Changing a minibinder against a Bacillales HTH domain-containing protein

The binder covers a surface made largely of loops on an HTH domain-containing protein from Bacillales. One part is rich in acidic side chains, and beside it lies a short proline, glycine and leucine stretch. All structures and outcomes here are unverified predictions from a model, not measurements.

Target sequence: MNTRQKDILNLLLSEPDDYLVVQDFADRVKCSEKTIRNDLKTIEDYLNQHSHAQLIRKPGLGVYLNIEDHERARLSRQLYTEHHAAKR

Starting binder, 89 residues: MAGLSRRQRRIVIRIAIRQKIAQKIRAIARARKHIARLRAEIAAHRRNGDHEHPEGYEQRLQGIIRELRGSIRKNNALLRQLRRQLRRV

The two are predicted to dock like this:
Amino acid sequence: MNTRQKDILNLLLSEPDDYLVVQDFADRVKCSEKTIRNDLKTIEDYLNQHSHAQLIRKPGLGVYLNIEDHERARLSRQLYTEHHAAKR
Amino acid sequence: MAGLSRRQRRIVIRIAIRQKIAQKIRAIARARKHIARLRAEIAAHRRNGDHEHPEGYEQRLQGIIRELRGSIRKNNALLRQLRRQLRRV
Repeated sequence: MNTRQKDILNLLLSEPDDYLVVQDFADRVKCSEKTIRNDLKTIEDYLNQHSHAQLIRKPGLGVYLNIEDHERARLSRQLYTEHHAAKR
Repeated sequence: MAGLSRRQRRIVIRIAIRQKIAQKIRAIARARKHIARLRAEIAAHRRNGDHEHPEGYEQRLQGIIRELRGSIRKNNALLRQLRRQLRRV
């Protein structure tokens, strides 16, 4: 996953149990809604391969990440380590 | 909380509670912004007499607003509980 996609996943991990609309992601990463929707597909594939987390989509309400606390903590640590390594 | 003093354990608990409070404050703010967008969409739909949308379009948007208001009420109740819990720790 690229830096933008990692930032989107970090937002999902930091806002559990609450819906996020595409505009919330676009405000954070400054890209088009189409790009965000494509990134969410990539993130969903990543989550399916590396966790039991589910990206839940509800029309009109947005998306949220259904994830257990131990997996949320693990993925947050992994993204933090990868993010700082990428900035070097 | 193995290996932590009583004081250190209370600090960790307070930090966790404050993080949850911040999460719910942000969630309420996002829901209010979304409601504002939906209200603007309903107003535009009413002004234009738009016939391009499915029957019940406005009713569907109103339903989403009701769900978002319910989410705000739930999160405000959680905030009250979390603030009480923080005072006890």

The binder's first helix faces the acidic part, where K24 forms a salt bridge with target D18, and R26 and R30 pair with target E15. Its second helix covers target G60 and L61. Each mutant is made from the best binder so far, the incumbent, and compared with it.

Provided K24→R/R30→K/L68→F is present, the binder's hold is predicted to loosen sharply. In the incumbent, R30 lies against target E15, L20 and D24, and L68 against target L61. Lysine keeps the charge but lacks arginine's broad, flat tip, which may matter, although the mutant has no reliable placement in which to check.

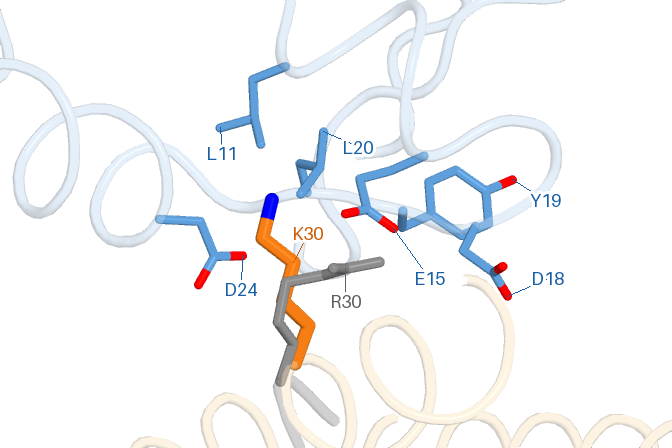
R30→K overlaid on the incumbent's pose, with the old side chain gray, the new one orange, and target residues including E15, D18 and D24 blue. Dashes in these pictures mark polar contacts in a single prediction; some don't hold up in repeat predictions, and the text doesn't count them.

Note on A27→G/I64→Y/L68→M: predicted binding goes far down. A27 rests on target D18, while I64 and L68 cover target L61. Glycine could destabilize the first helix and tyrosine could crowd the target loop, but the new contacts are uncertain.

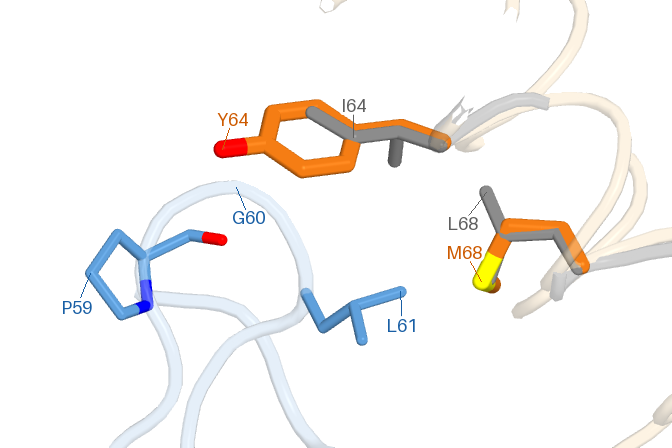
I64→Y/L68→M overlaid on the incumbent's pose, by target P59, G60 and L61.

If I had to sum up the prediction for A31→K/Q59→E/S71→I in a word, it'd be better. None of the old residues makes steady contact. K31 now forms a salt bridge with target D18 and a hydrogen bond to the backbone of target Y19, I71 grazes target L61, and E59 stays out of the interface. R30 also gains a bridge to target D18 as K24 loses its own, and H34 and I64 ease off target V21 and L61, respectively. Lysine's reach and charge plausibly help, though no change is isolated. This becomes the incumbent.

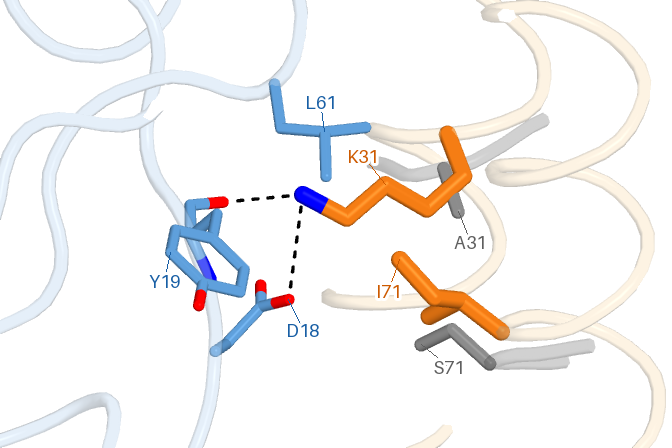
A31→K/S71→I with target D18, Y19 and L61.

The R26→E/A27→V/R30→F mutant looks, in the model, like a far worse binder than the incumbent. It removes the arginines that pair with target E15 and puts a negative charge nearby. Repulsion is a reasonable guess, but no dependable complex emerges.

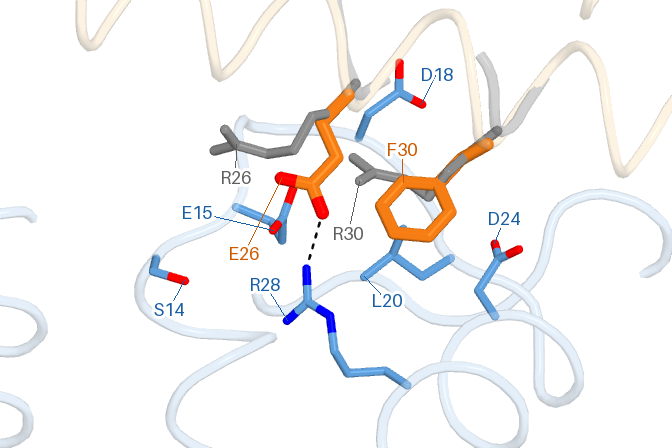
R26→E/R30→F with target E15, D18, L20 and D24.

The thing to know about Q23→E/K31→R/I64→L is that it greatly weakens the predicted interaction. Binder Q23 sits on target P16, and I64 on target G60. Glutamate adds charge beside an acidic loop, and arginine may not fit where K31 meets target D18 and Y19. The new arrangement is unresolved.

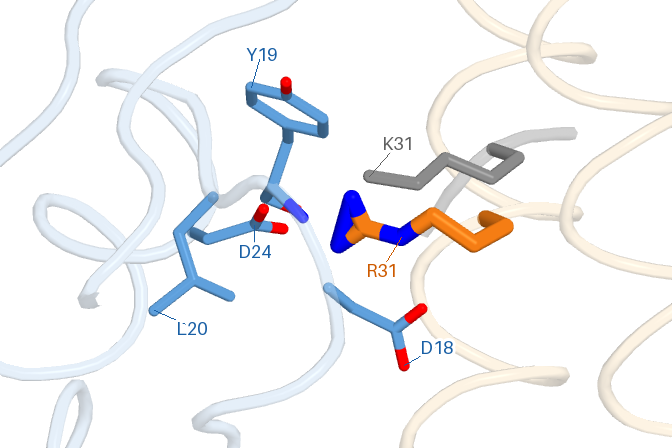
K31→R with target D18, Y19, L20 and D24.

With R26→I/L68→R/I71→G present, expect the binder's hold to loosen greatly. Isoleucine cannot replace R26's bridge to target E15, and target L61 loses hydrophobic neighbors in exchange for a charge and a glycine. Either loss could explain why the model cannot settle on a placement.

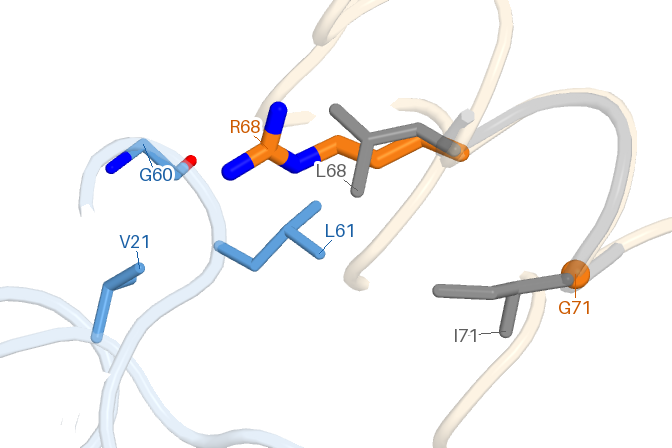
L68→R/I71→G overlaid on the incumbent's pose, by target V21, G60 and L61.

Note on L68→A/R88→Q: computed binding goes up. Alanine only brushes target L61 where leucine pressed against it, but I71 now packs there. H34 regains target V21, and R26 adds packing to its bridge with target E15. Position 88 makes no steady contact either way, so I suspect the smaller residue at 68 lets the helices seat better. Both changes carry forward into the new incumbent.

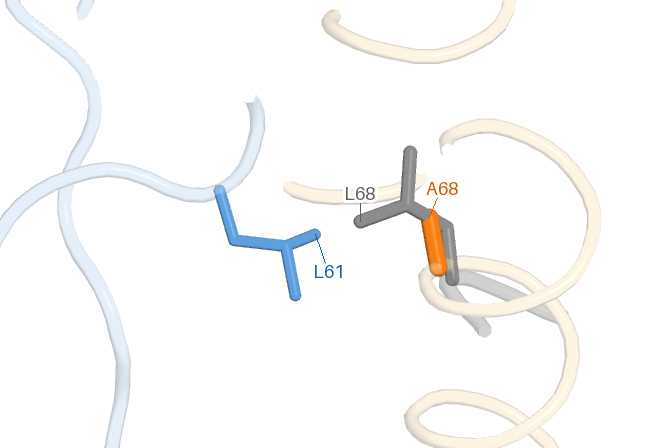
L68→A with target L61.

In a word, the prediction for K31→F/H34→W is worse, and by a lot. Phenylalanine cannot make K31's polar contacts, and tryptophan may be too large where H34 touches target V21 and hydrogen-bonds to the backbone of target G60. Where the new rings sit is unclear.

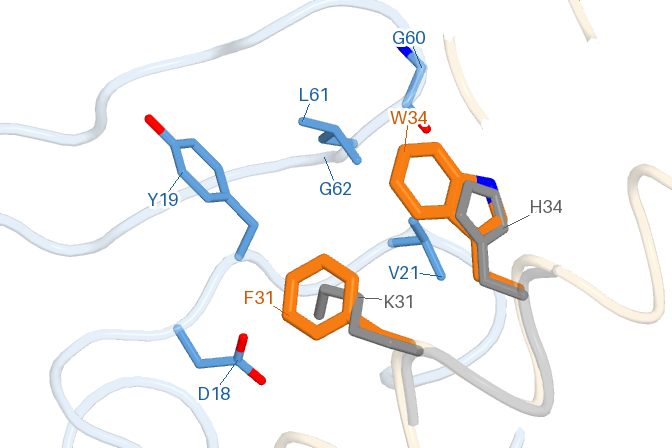
K31→F/H34→W overlaid on the incumbent's pose, by target D18, Y19, V21 and G60.

The K24→F/K31→R/K33→R mutant is modelled as a much poorer binder than the incumbent, with no trustworthy placement. K24 only skims target P16 and D17, and K33 target D27. That makes the more engaged K31 my suspect, even though arginine preserves its charge.

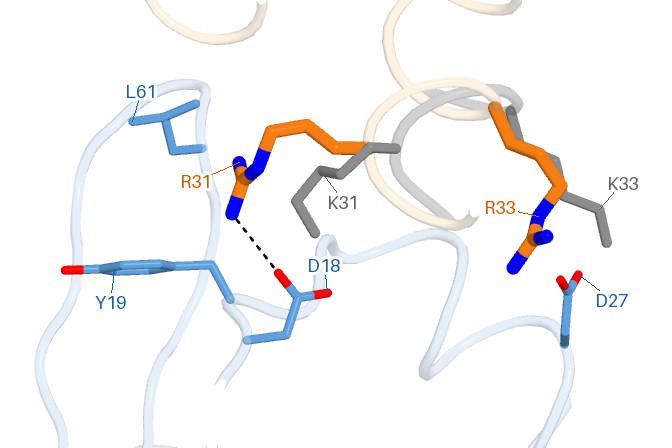
K31→R/K33→R with target D18, Y19, D27 and L61.

The thing to know about A27→V/R30→I/R60→N is that it is expected to weaken the interaction severely. R60 hardly reaches target P59, whereas R30 bridges target E15 and D18, which isoleucine cannot do. Valine may also crowd target D18, though the new contacts cannot be established.

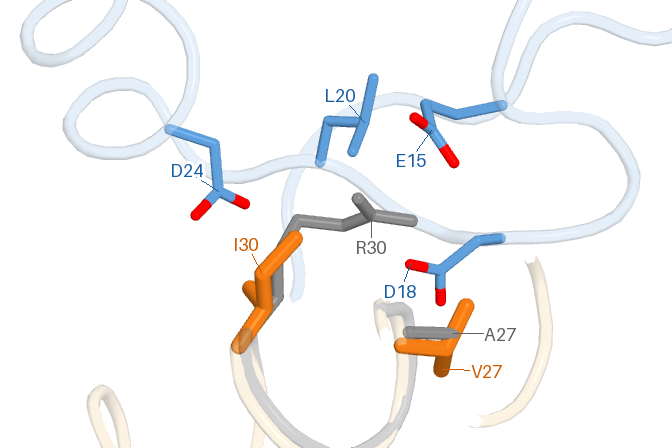
A27→V/R30→I overlaid on the incumbent's pose, by target E15, D18, L20 and D24.

Provided K31→A/I71→V is present, the modelled hold loosens drastically, leaving no clear binding position. Alanine gives up the links to target D18 and Y19, and valine shortens the side chain lying on target L61. The starting binder manages with A31, so its cost may depend on the surrounding changes.

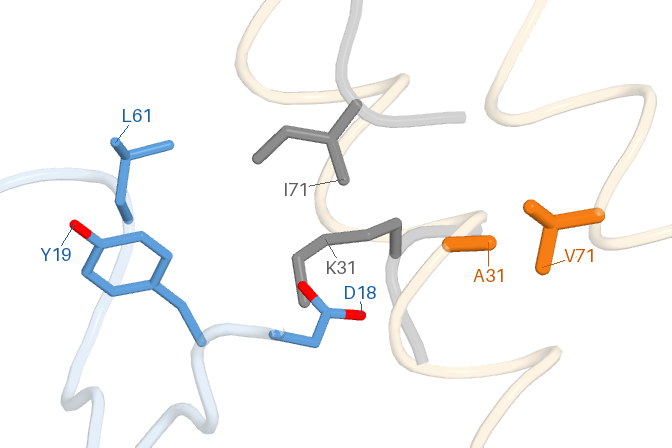
K31→A/I71→V with target D18, Y19 and L61.

Note on Q23→V/H34→Y/E67→I: predicted binding falls steeply. Binder Q23 and E67 lean on target P16 and L61, respectively, and shorter, branched replacements may fit poorly. Tyrosine is also unlikely to reproduce H34's hydrogen bond to target G60. The model gives no firm geometry to separate these explanations.

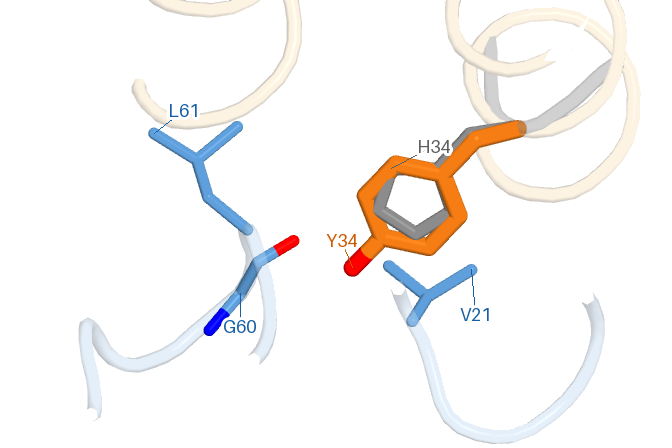
H34→Y overlaid on the incumbent's pose, by target V21, G60 and L61.

My one word for the predicted effect of A44→E/E55→P/Q88→A would be neutral. These positions, in the first helix, the connecting loop and the second helix, have no lasting target contact before or after. The incumbent stays.

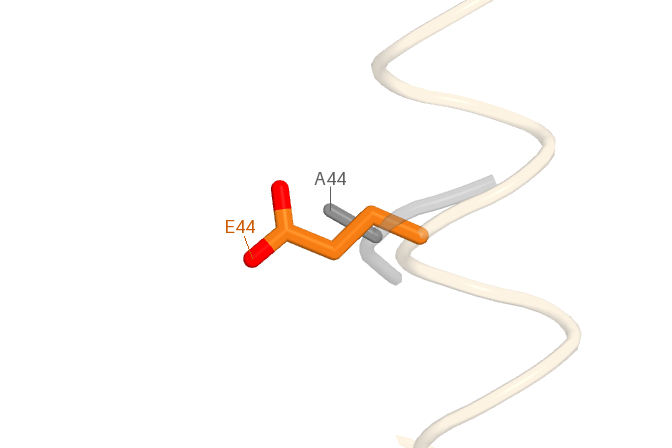
A44→E, with no target residue near enough to draw.

The A27→R/K31→A/A44→E mutant looks far weaker than the incumbent in the prediction, and its placement is doubtful. K31's bridge to target D18 is gone, and arginine at neighboring position 27 apparently cannot compensate, perhaps because it needs more room than alanine does.

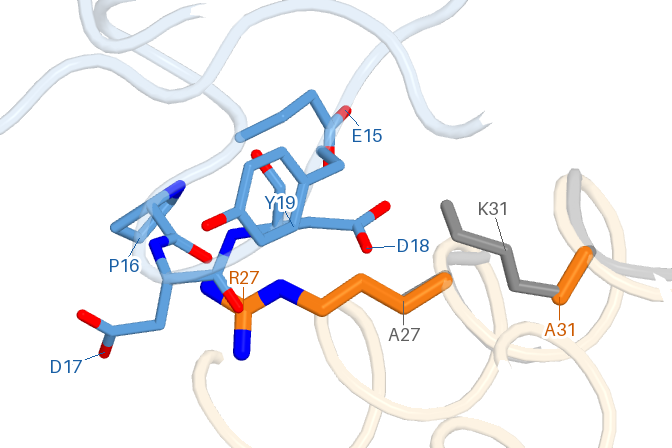
A27→R/K31→A overlaid on the incumbent's pose, by target E15 through Y19.

What to know about K31→R/R37→E/I64→E is that it greatly weakens the computed interaction. Besides disturbing K31, it puts acids where R37 meets target Q23 and I64 meets target G60. Extra negative charge may suit this acidic target poorly, but the resulting contacts are unknown.

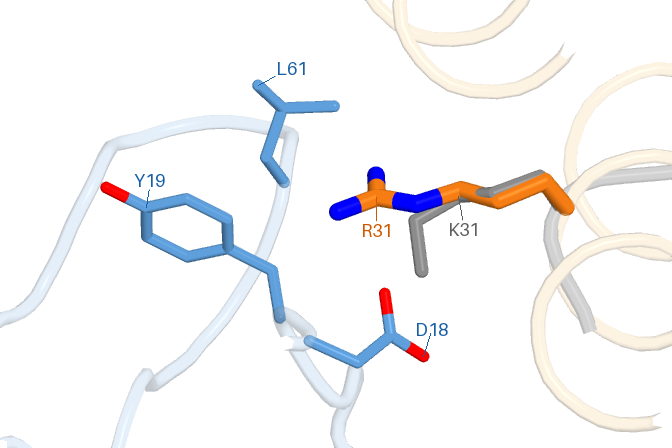
K31→R overlaid on the incumbent's pose, by target D18, Y19 and L61.

With Q23→R/R30→F/H34→Y in place, the hold is predicted to loosen badly. The contact with target P16 may shift, and the new aromatics offer neither R30's salt bridges nor H34's hydrogen-bonding geometry. Bulk seems a poor substitute, though there is no convincing complex to inspect.

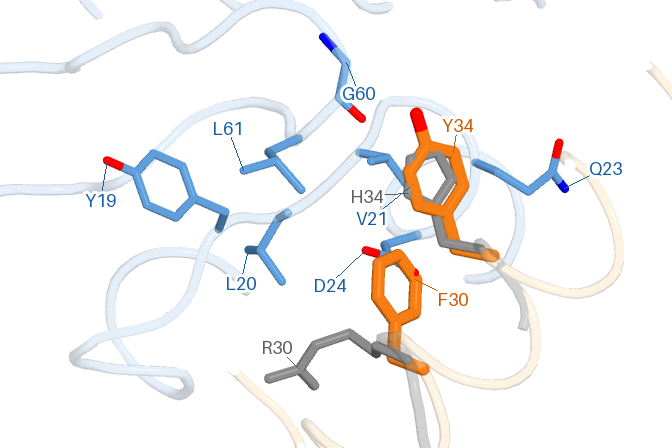
R30→F/H34→Y overlaid on the incumbent's pose, by target L20, V21, D24 and G60.

Note on K24→Y/R60→K/I64→L: expected binding drops a long way, and the binder's position becomes uncertain. K24 and R60 make only glancing contacts, and leucine resembles the isoleucine resting on target G60. The contacts don't explain a loss this large.

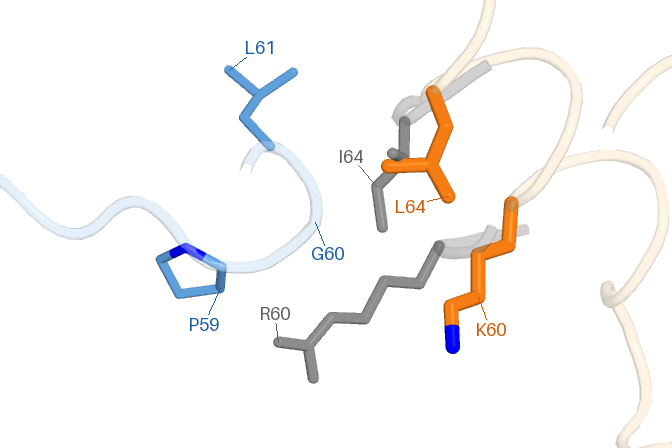
R60→K/I64→L with target P59, G60 and L61.

Summed up briefly, the prediction for R30→K/A68→I is far worse. Lysine may not span target E15 and D18 as arginine does, and isoleucine restores bulk beside target L61. Without a reliable structure, either could be responsible.

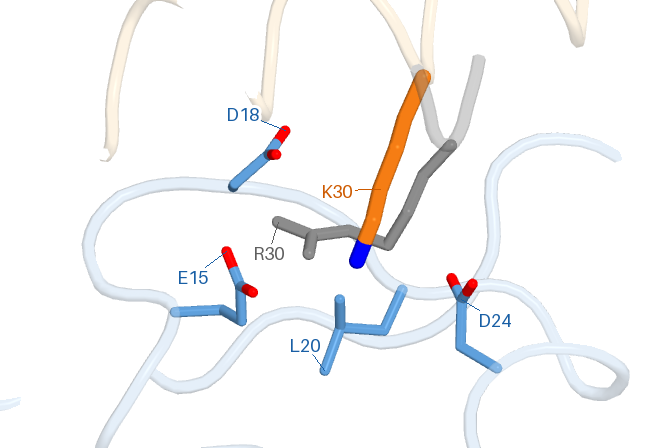
R30→K with target E15, D18, L20 and D24.

The K33→R/Y57→F/I64→T mutant looks, as modelled, neither better nor worse than the incumbent, which stays. Threonine, branched like isoleucine, keeps the contact with target G60. R33 grazes target D24 as well as D27, and position 57 remains uninvolved. This suggests K33→R is not the main problem in K24→F/K31→R/K33→R.

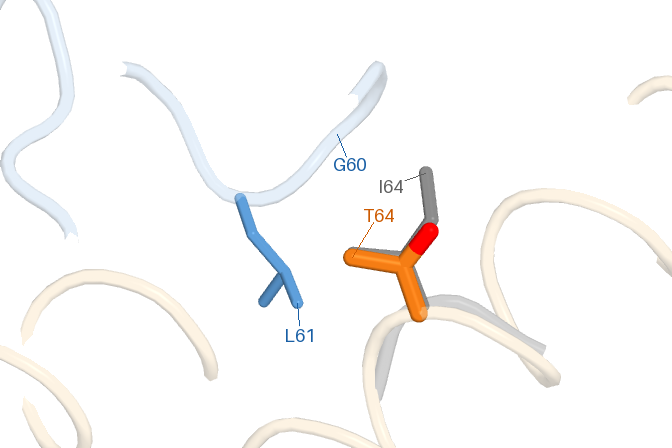
I64→T with target G60 and L61.

The best design overall carries A31→K/Q59→E/L68→A/S71→I/R88→Q. It is predicted to bind far better than the start, with a confidently modelled interface.

Final sequence: MAGLSRRQRRIVIRIAIRQKIAQKIRAIARKRKHIARLRAEIAAHRRNGDHEHPEGYEERLQGIIREARGIIRKNNALLRQLRRQLRQV

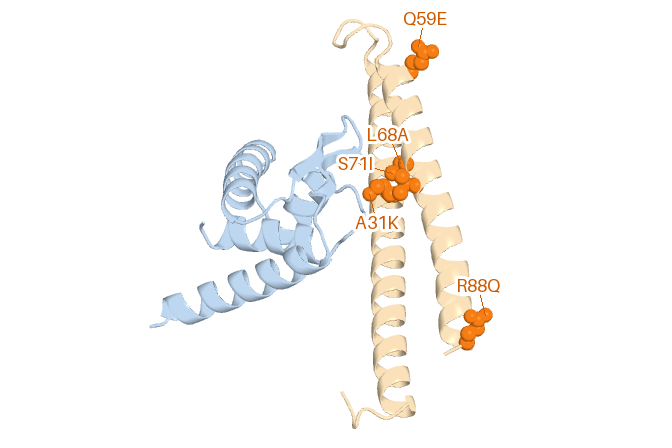
The final complex, with the target pale blue, the binder pale orange, and side chains that differ from the start as orange spheres.

The predictions favor a binder that meets the acidic loop with well-placed positive charges: R26 at target E15, R30 across target E15 and D18, and K31 at target D18 and the Y19 backbone. They also favor keeping a small A27 against target D18, H34 between target V21 and G60, and long polar side chains at 23 and 37 against target P16 and Q23. On the second helix, the preferred arrangement has isoleucine or threonine at 64 over target G60, with E67 and I71 on target L61 and a small alanine at 68.

They argue against acids facing the acidic patch, larger rings at 34, and assuming that lysine and arginine are interchangeable at 30 and 31. Every mutant combines changes, so these preferences are inferred from groups, and none is established for a single position.